Our target was a DUF4279 domain-containing protein from Actinomycetes, or possibly a single domain of it. The site was a surface of beta strands and neighboring loops, mixing hydrophobic, polar and charged side chains.

Here is the target sequence: MRTAATFRLHGPPAEVTRRLGVRPSTATDSLWCLTSPPSDSELAVHLTRLLDVLEPHRAALWELAEAGHPADWFCLVASHATEHAVELDRRLLGRLLTLPGELLLDVCGDERD

And here is the starting binder, a nanobody: QVQLQESGGGLVQAGGSLRLSCAASGSTFTDIRMGWYRQAPGKQRELVAVIYDGFTSLADSVKGRFTISRDNAKNTVYLQMDSLRPEDTAVYYCNALYGDGTIKKYWGQGTQVTVSS

Folding the sequences together gives this model.
Amino acid sequence: MRTAATFRLHGPPAEVTRRLGVRPSTATDSLWCLTSPPSDSELAVHLTRLLDVLEPHRAALWELAEAGHPADWFCLVASHATEHAVELDRRLLGRLLTLPGELLLDVCGDERD
Amino acid sequence: QVQLQESGGGLVQAGGSLRLSCAASGSTFTDIRMGWYRQAPGKQRELVAVIYDGFTSLADSVKGRFTISRDNAKNTVYLQMDSLRPEDTAVYYCNALYGDGTIKKYWGQGTQVTVSS
């Protein structure tokens, strides 16, 4: 099972970078992205890495979100099996709740007949 | 709404190559996770490859032979298939997932790939 997570802020990336003080890992014309690179690790490892970077910027993140720059935590779980298990404990969920953005889980796998 | 159109399928000899394309069109093209599935007759549909931003994952059965890539300017994903085997014979489906507070899934109509011995 391979996992990745990306924190995404919708808005002009140069403006987001300036206001947040954090350079994105990638960007489009309208999206600022900070990605924890794909691995065989559990999803929680990726989310913890992103939280470590982003938590010091909590106030700026909320200012951006309230100013109309929606955020989300896009999580990819790629498993080439028909069944998957993903564990996120209460401590991690508590940390996520202190920052803006919905948790979006994209779980990819083989389809059952 | 996002619409997906696959192309590039066909008949090829074993050991040959094909490149599949999936063009996404509609009102929202940024931030789309793209993927390829395949279904052989009498088999379940299996995940072949996925790409989102810098993240890719390929099925073990195609690693080293297939490559997934994306041209964001054209909103198109490619599946380069090299060293094709008869076991790769299937209908290949493009899949897209869009998330902006909610998740929406889109499927293409499929393109047939047939690998002859």
């Amino acid at each position: 099972m391979r996992t990745a997570a990306t924190f995404r802020l919708h808005g002009p990336p140069a403006e987001v970078t300036r206001r947040l003080g954090v350079r994105p890992s990638t960007a489009t014309d309208s999206l600022w992205c900070l990605t924890s690179p794909p691995s065989d690790s559990e999803l929680a490892v990726h989310l913890t890495r992103l939280l470590d970077v982003l938590e010091p910027h909590r106030a700026a993140l909320w200012e951006l979100a309230e100013a109309g720059h929606p955020a989300d935590w896009f999580c990819l779980v790629a498993s080439h099996a028909t069944e998957h298990a993903v564990e996120l404990d209460r401590r991690l969920l508590g940390r996520l709740l202190t920052l803006p953005g919905e948790l979006l889980l994209d779980v990819c796998g083989d389809e059952r007949d | 709404q996002v619409q997906l159109q696959e192309s590039g399928g066909g008949l090829v000899q074993a050991g040959g190559s094909l490149r599949l394309s999936c063009a996404a069109s509609g009102s929202t093209f940024t931030d789309i996770r793209m993927g390829w599935y395949r279904q052989a007759p009498g088999k379940q549909r299996e995940l072949v490859a996925v790409i989102y931003d810098g993240f890719t994952s390929l099925a073990d059965s195609v690693k080293g032979r297939f490559t997934i890539s994306r041209d964001n300017a054209k909103n198109t994903v490619y599946l380069q298939m090299d060293s094709l085997r008869p076991e790769d014979t299937a209908v290949y489906y493009c899949n897209a997932l869009y998330g902006d507070g909610t998740i929406k899934k889109y499927w293409g109509q499929g393109t047939q790939v047939t690998v002859s011995s």

All the complexes were modeled, so structures and binding outcomes alike were predictions rather than measurements. Residues are numbered sequentially along each chain, not by an antibody scheme.

At the outset, all three CDRs touched the target, while framework residues R45 and L47 lay along the target loop from G109 to E111. Each trial made a substitution in the best design so far, the incumbent, and was judged against it.

## Trial 1: L97K

We began in CDR3, where lysine replaced a leucine resting on target F74 and D106. Relative to the incumbent, L97K was predicted to be neutral for binding. Lysine still touched target D106, without a salt bridge, but left F74. Gains elsewhere, including hydrogen bonds to target T6 and T35, may have compensated.

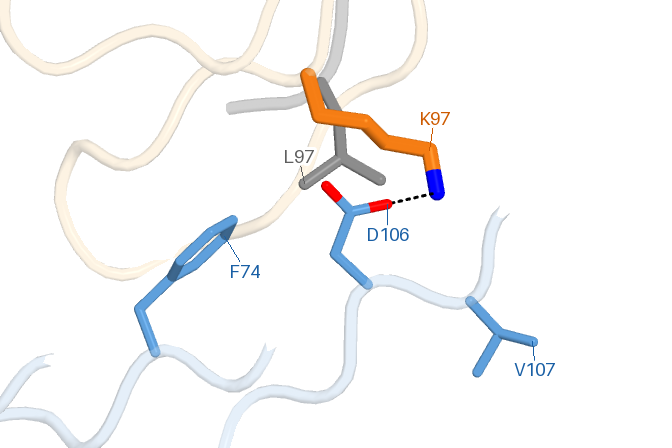
L97K is shown with the old side chain in gray, the new one in orange, and target F74, D106 and V107 in blue. These views use one predicted model apiece and draw its polar contacts as dashes; some don't hold up in repeat predictions, and the text doesn't count them.

## Trial 2: Y52F

Y52F removed the hydroxyl from a CDR2 tyrosine that hydrogen-bonded to target R8 and leaned on R8 and F74. The prediction was a wash. Phenylalanine lost target R8, kept F74 and picked up L76, perhaps trading a polar contact for a comparable hydrophobic one.

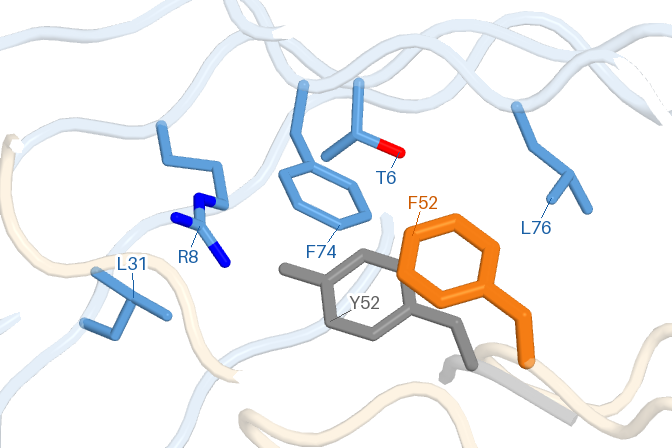
Y52F is shown among target T6, R8, F74 and L76.

## Trial 3: F55S

Also in CDR2, serine replaced a phenylalanine lying against target R2, P38 and L76. With F55S introduced, predicted affinity fell. Serine reached only target P38, and new contacts from binder Y52 to target A4 and T6 did not make up the difference. A small polar residue probably covered this largely nonpolar patch poorly.

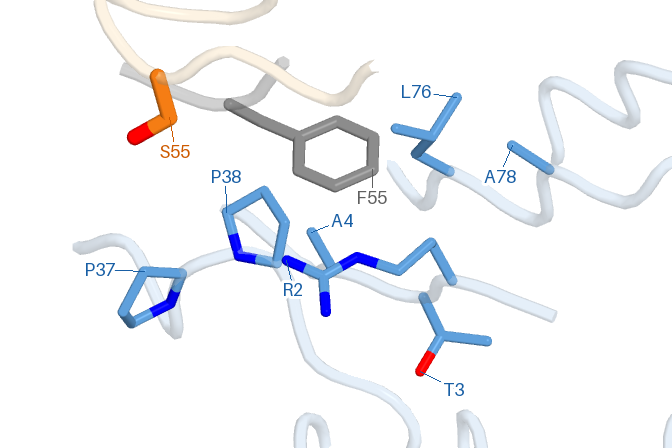
F55S appears beside target R2, P37, P38 and L76.

## Trial 4: R33A

In CDR1, R33 formed a salt bridge with target D106 and touched F74, and R33A cut it back to a methyl group. The variant showed reduced predicted binding. It could not be placed reliably on the target, so blaming the missing charge and reach remained an inference.

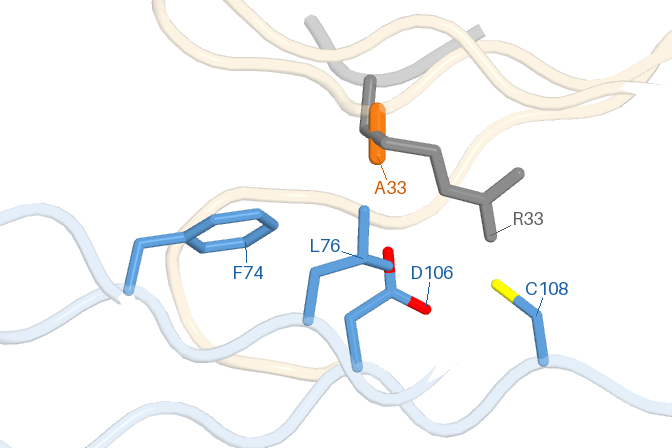
R33A is laid onto the earlier design's pose, near target F74, L76, D106 and C108.

## Trial 5: L58N

L58N put asparagine in place of a CDR2 leucine that only grazed target H80. With it applied, binding was expected to persist unchanged. Asparagine was just as peripheral, which may explain the tolerance, although binder L47 lost its backbone hydrogen bond to target H80.

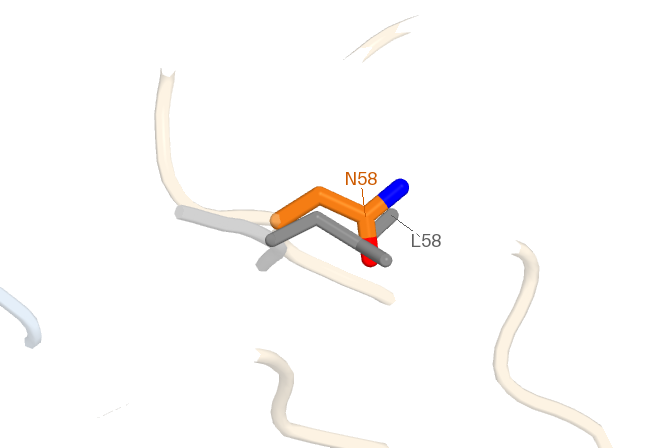
L58N is shown with no target residue close enough to draw.

## Trial 6: R33V

We returned to the CDR1 arginine that engaged target D106 and F74, this time with the branched, hydrophobic valine. Predicted binding after R33V was far weaker. Again no trustworthy pose emerged. Neither alanine nor valine could supply the salt bridge, a plausible shared cause, but there were no contacts to explain valine's larger penalty.

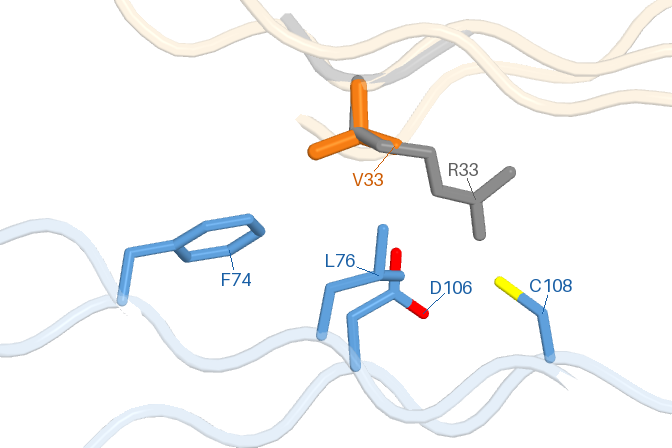
R33V is drawn with target F74, L76, D106 and C108.

## Trial 7: F55W

F55W enlarged the CDR2 ring that met target R2, P38 and L76. Against the incumbent, it was computed to be neutral for binding. Tryptophan retained only target P38, while binder Y52 and D53 gained hydrogen bonds to target T6 and T35. Serine had also kept that proline, so hydrophobic character may have made the difference.

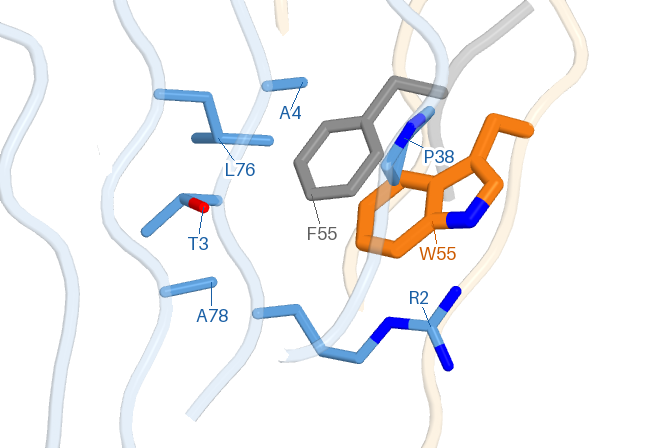
F55W appears with target R2, P38, L76 and A78.

## Trial 8: L97T

Back in CDR3, threonine replaced the leucine against target F74 and D106. L97T was predicted to be an improvement, and the variant became the incumbent. Threonine kept both contacts and added a hydrogen bond to target D106. It probably suited this mixed spot by offering both a methyl group and a hydroxyl. Elsewhere, binder T30 reached target T28, binder R33 met target L76, and binder Y52 hydrogen-bonded to target T6.

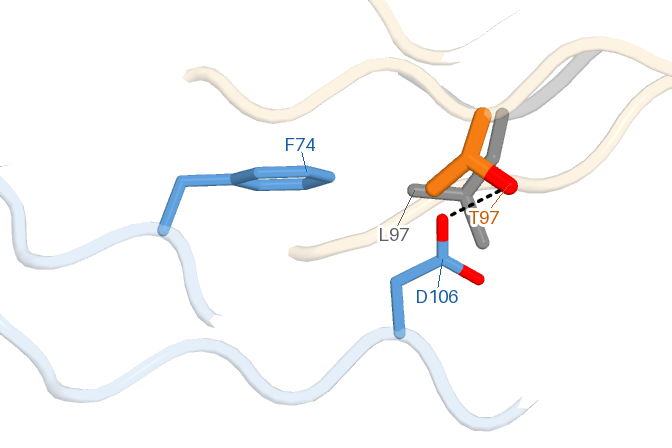
L97T is shown beside target F74 and D106.

## Trial 9: G99A

With L97T carried forward, G99A added a methyl group to a CDR3 glycine whose backbone hydrogen-bonded to target R8. Computed affinity held steady. Alanine kept that bond and touched target F74. Meanwhile binder Q44 gained target E111 and binder R33 lost target C108, shifts that may have balanced out.

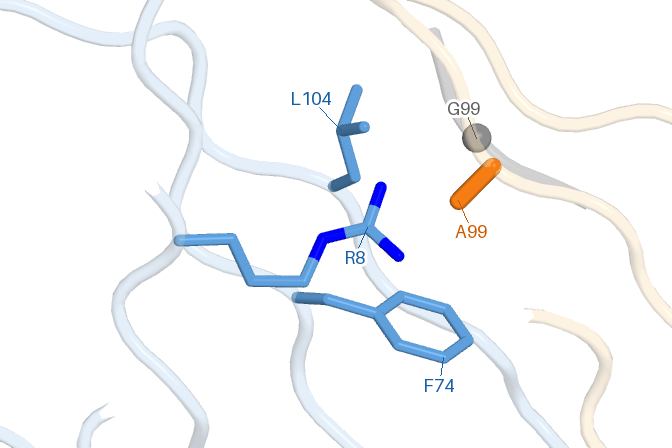
G99A is drawn with target R8, F74 and L104.

## Trial 10: F55V

Next, valine replaced CDR2's F55, which in this incumbent rested only on target P38. The F55V variant showed unchanged predicted binding. Valine touched target P38 and R2, and binder S57 also met that arginine. Taken with serine and tryptophan, this suggested that the position needed hydrophobicity more than a ring.

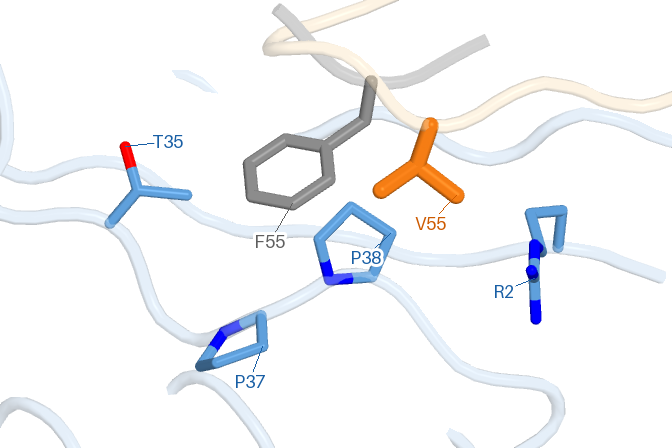
F55V appears near target R2, T35, P37 and P38.

## Trial 11: G99Q

G99Q placed a long polar side chain at the CDR3 glycine bonded to target R8. The hold on the target was expected to stay about the same. Glutamine lay against target R8, F74 and L104, but the backbone hydrogen bond disappeared, possibly canceling the gain.

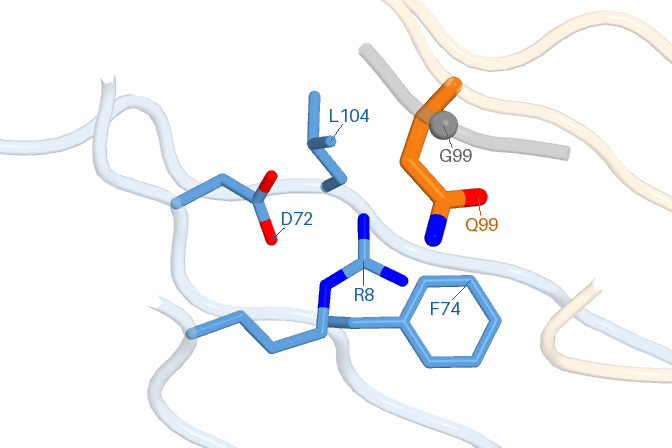
G99Q is shown among target R8, D72, F74 and L104.

## Trial 12: D100L

One residue along in CDR3, leucine replaced an aspartate that just brushed target R8, H10 and D72. Modeled binding after D100L was stronger, and the substitution joined L97T in the incumbent. Leucine settled onto target R8, H10 and L31, and the backbone of binder G101 hydrogen-bonded to target D72, though binder T30 left target T28. Better packing probably helped, as may the removal of a negative charge near target D72.

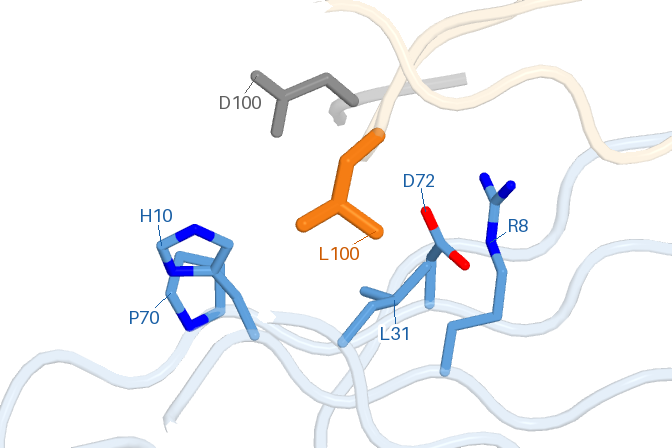
D100L is drawn with target R8, H10, L31 and D72.

## Trial 13: S57D

S57D introduced an acid at a CDR2 serine in glancing contact with target R2. Predicted affinity stayed level. Aspartate did lie against that arginine and form a salt bridge, but such pairs often barely repay the cost of shedding water, which may have been the case here.

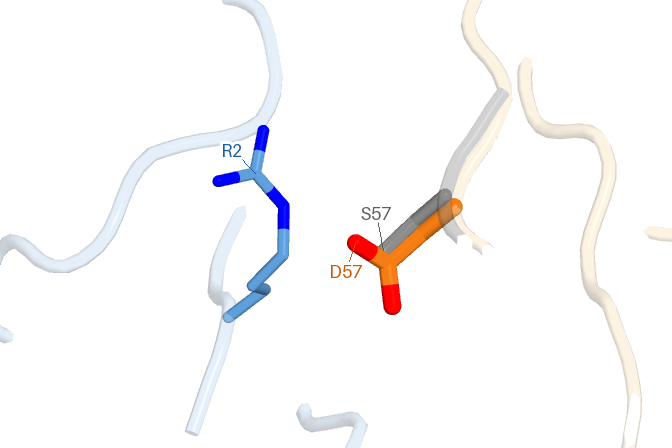
S57D appears beside target R2.

## Trial 14: K105R

In CDR3, arginine replaced a lysine that made a salt bridge with target D106 and a hydrogen bond to the backbone of target V107. By prediction, K105R was a wash. Arginine reproduced both interactions, so either positive side chain seemed to serve.

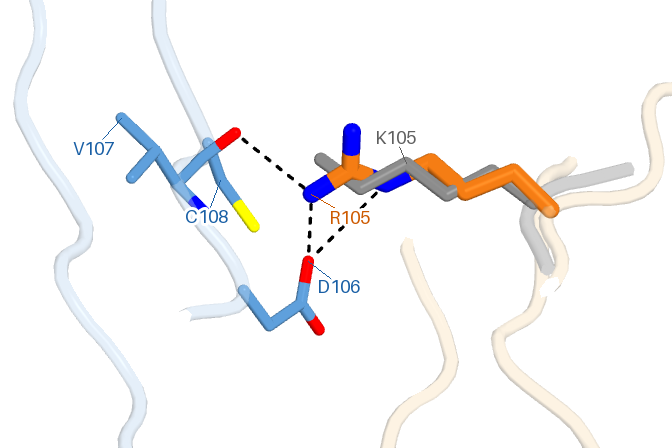
K105R is shown with target D106, V107 and C108.

## Trial 15: L58W

L58W put tryptophan at the CDR2 leucine, which by now had no consistent contact with the target. With it introduced, modeled affinity held steady. The residue made a backbone hydrogen bond to target H80, but the large ring apparently found nothing useful to cover.

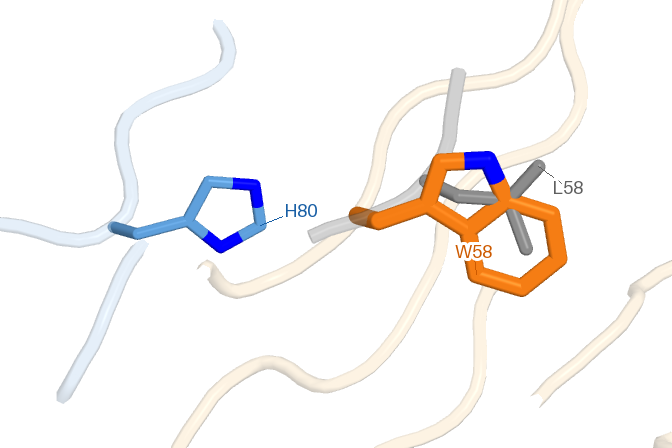
L58W is drawn near target H80.

## Trial 16: D53E

D53E lengthened a CDR2 aspartate that hydrogen-bonded to target T26 and T35 and rested on T26. The variant showed improved predicted binding and became the incumbent. Glutamate gave up target T26, kept the bond to T35 and now lay against it too. The extra methylene may have allowed a more comfortable geometry, though the contacts alone did not explain the gain.

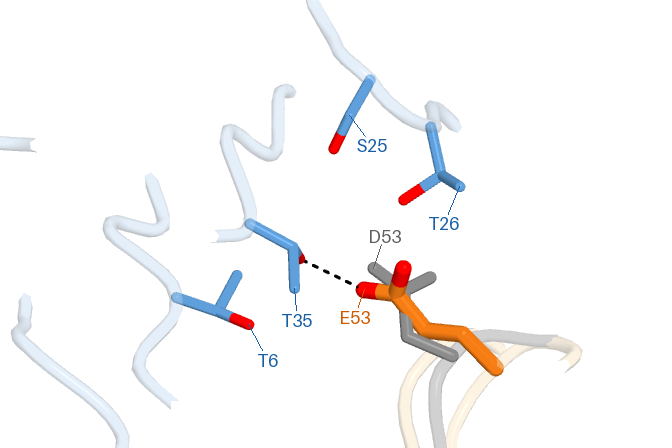
D53E appears with target T6, S25, T26 and T35.

## Trial 17: I32M

In CDR1, methionine replaced an isoleucine that made no lasting contact with the target. With I32M applied, binding was expected to weaken. Methionine made no lasting contact either, leaving the result unexplained. One possibility was that isoleucine helped shape the loop presenting binder R33.

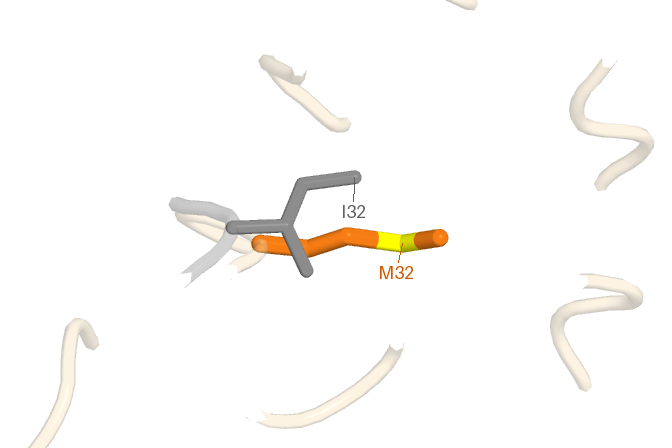
I32M is shown with no target residue near enough to draw.

## What the predictions favored

The best design carried D53E, L97T and D100L. It was predicted to bind far better than the starting nanobody, with moderate confidence in the modeled interface.

Here is its sequence: QVQLQESGGGLVQAGGSLRLSCAASGSTFTDIRMGWYRQAPGKQRELVAVIYEGFTSLADSVKGRFTISRDNAKNTVYLQMDSLRPEDTAVYYCNATYGLGTIKKYWGQGTQVTVSS

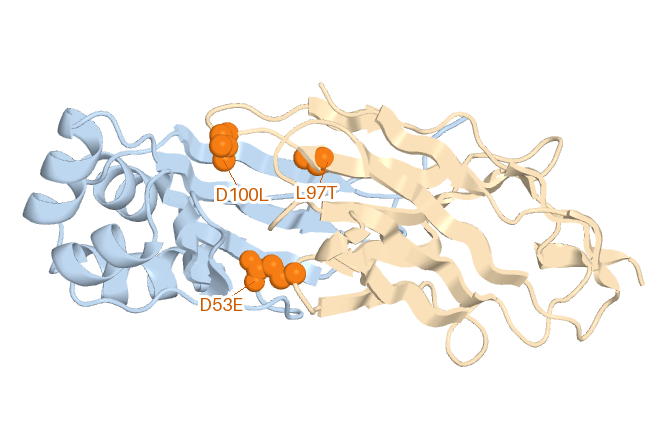
The whole complex shows the target in pale blue and the binder in pale orange, with the D53E, L97T and D100L side chains as orange spheres.

So what did this target want? The predictions favored surrounding target D106 with complementary partners from the binder: arginine at 33, threonine at 97, and lysine or arginine at 105. Beside them, binder Y52 and I103 covered the hydrophobic surface around target F74, with phenylalanine also acceptable at 52. Framework R45 and L47 held the target's loop through backbone hydrogen bonds, although they, like binder I103, were never varied.

The predictions also favored leucine over aspartate at binder position 100, against target R8, H10 and L31, and glutamate over aspartate at 53, facing target T35. Binder position 55 did best with a hydrophobic side chain against target P38, whether phenylalanine, tryptophan or valine.

The changes to avoid in the binder were shortening R33 to a nonpolar residue, putting serine at 55, and exchanging I32 for methionine. Binder positions 57, 58 and 99 tolerated the substitutions tried, but new contacts there, even a salt bridge, brought no predicted gain.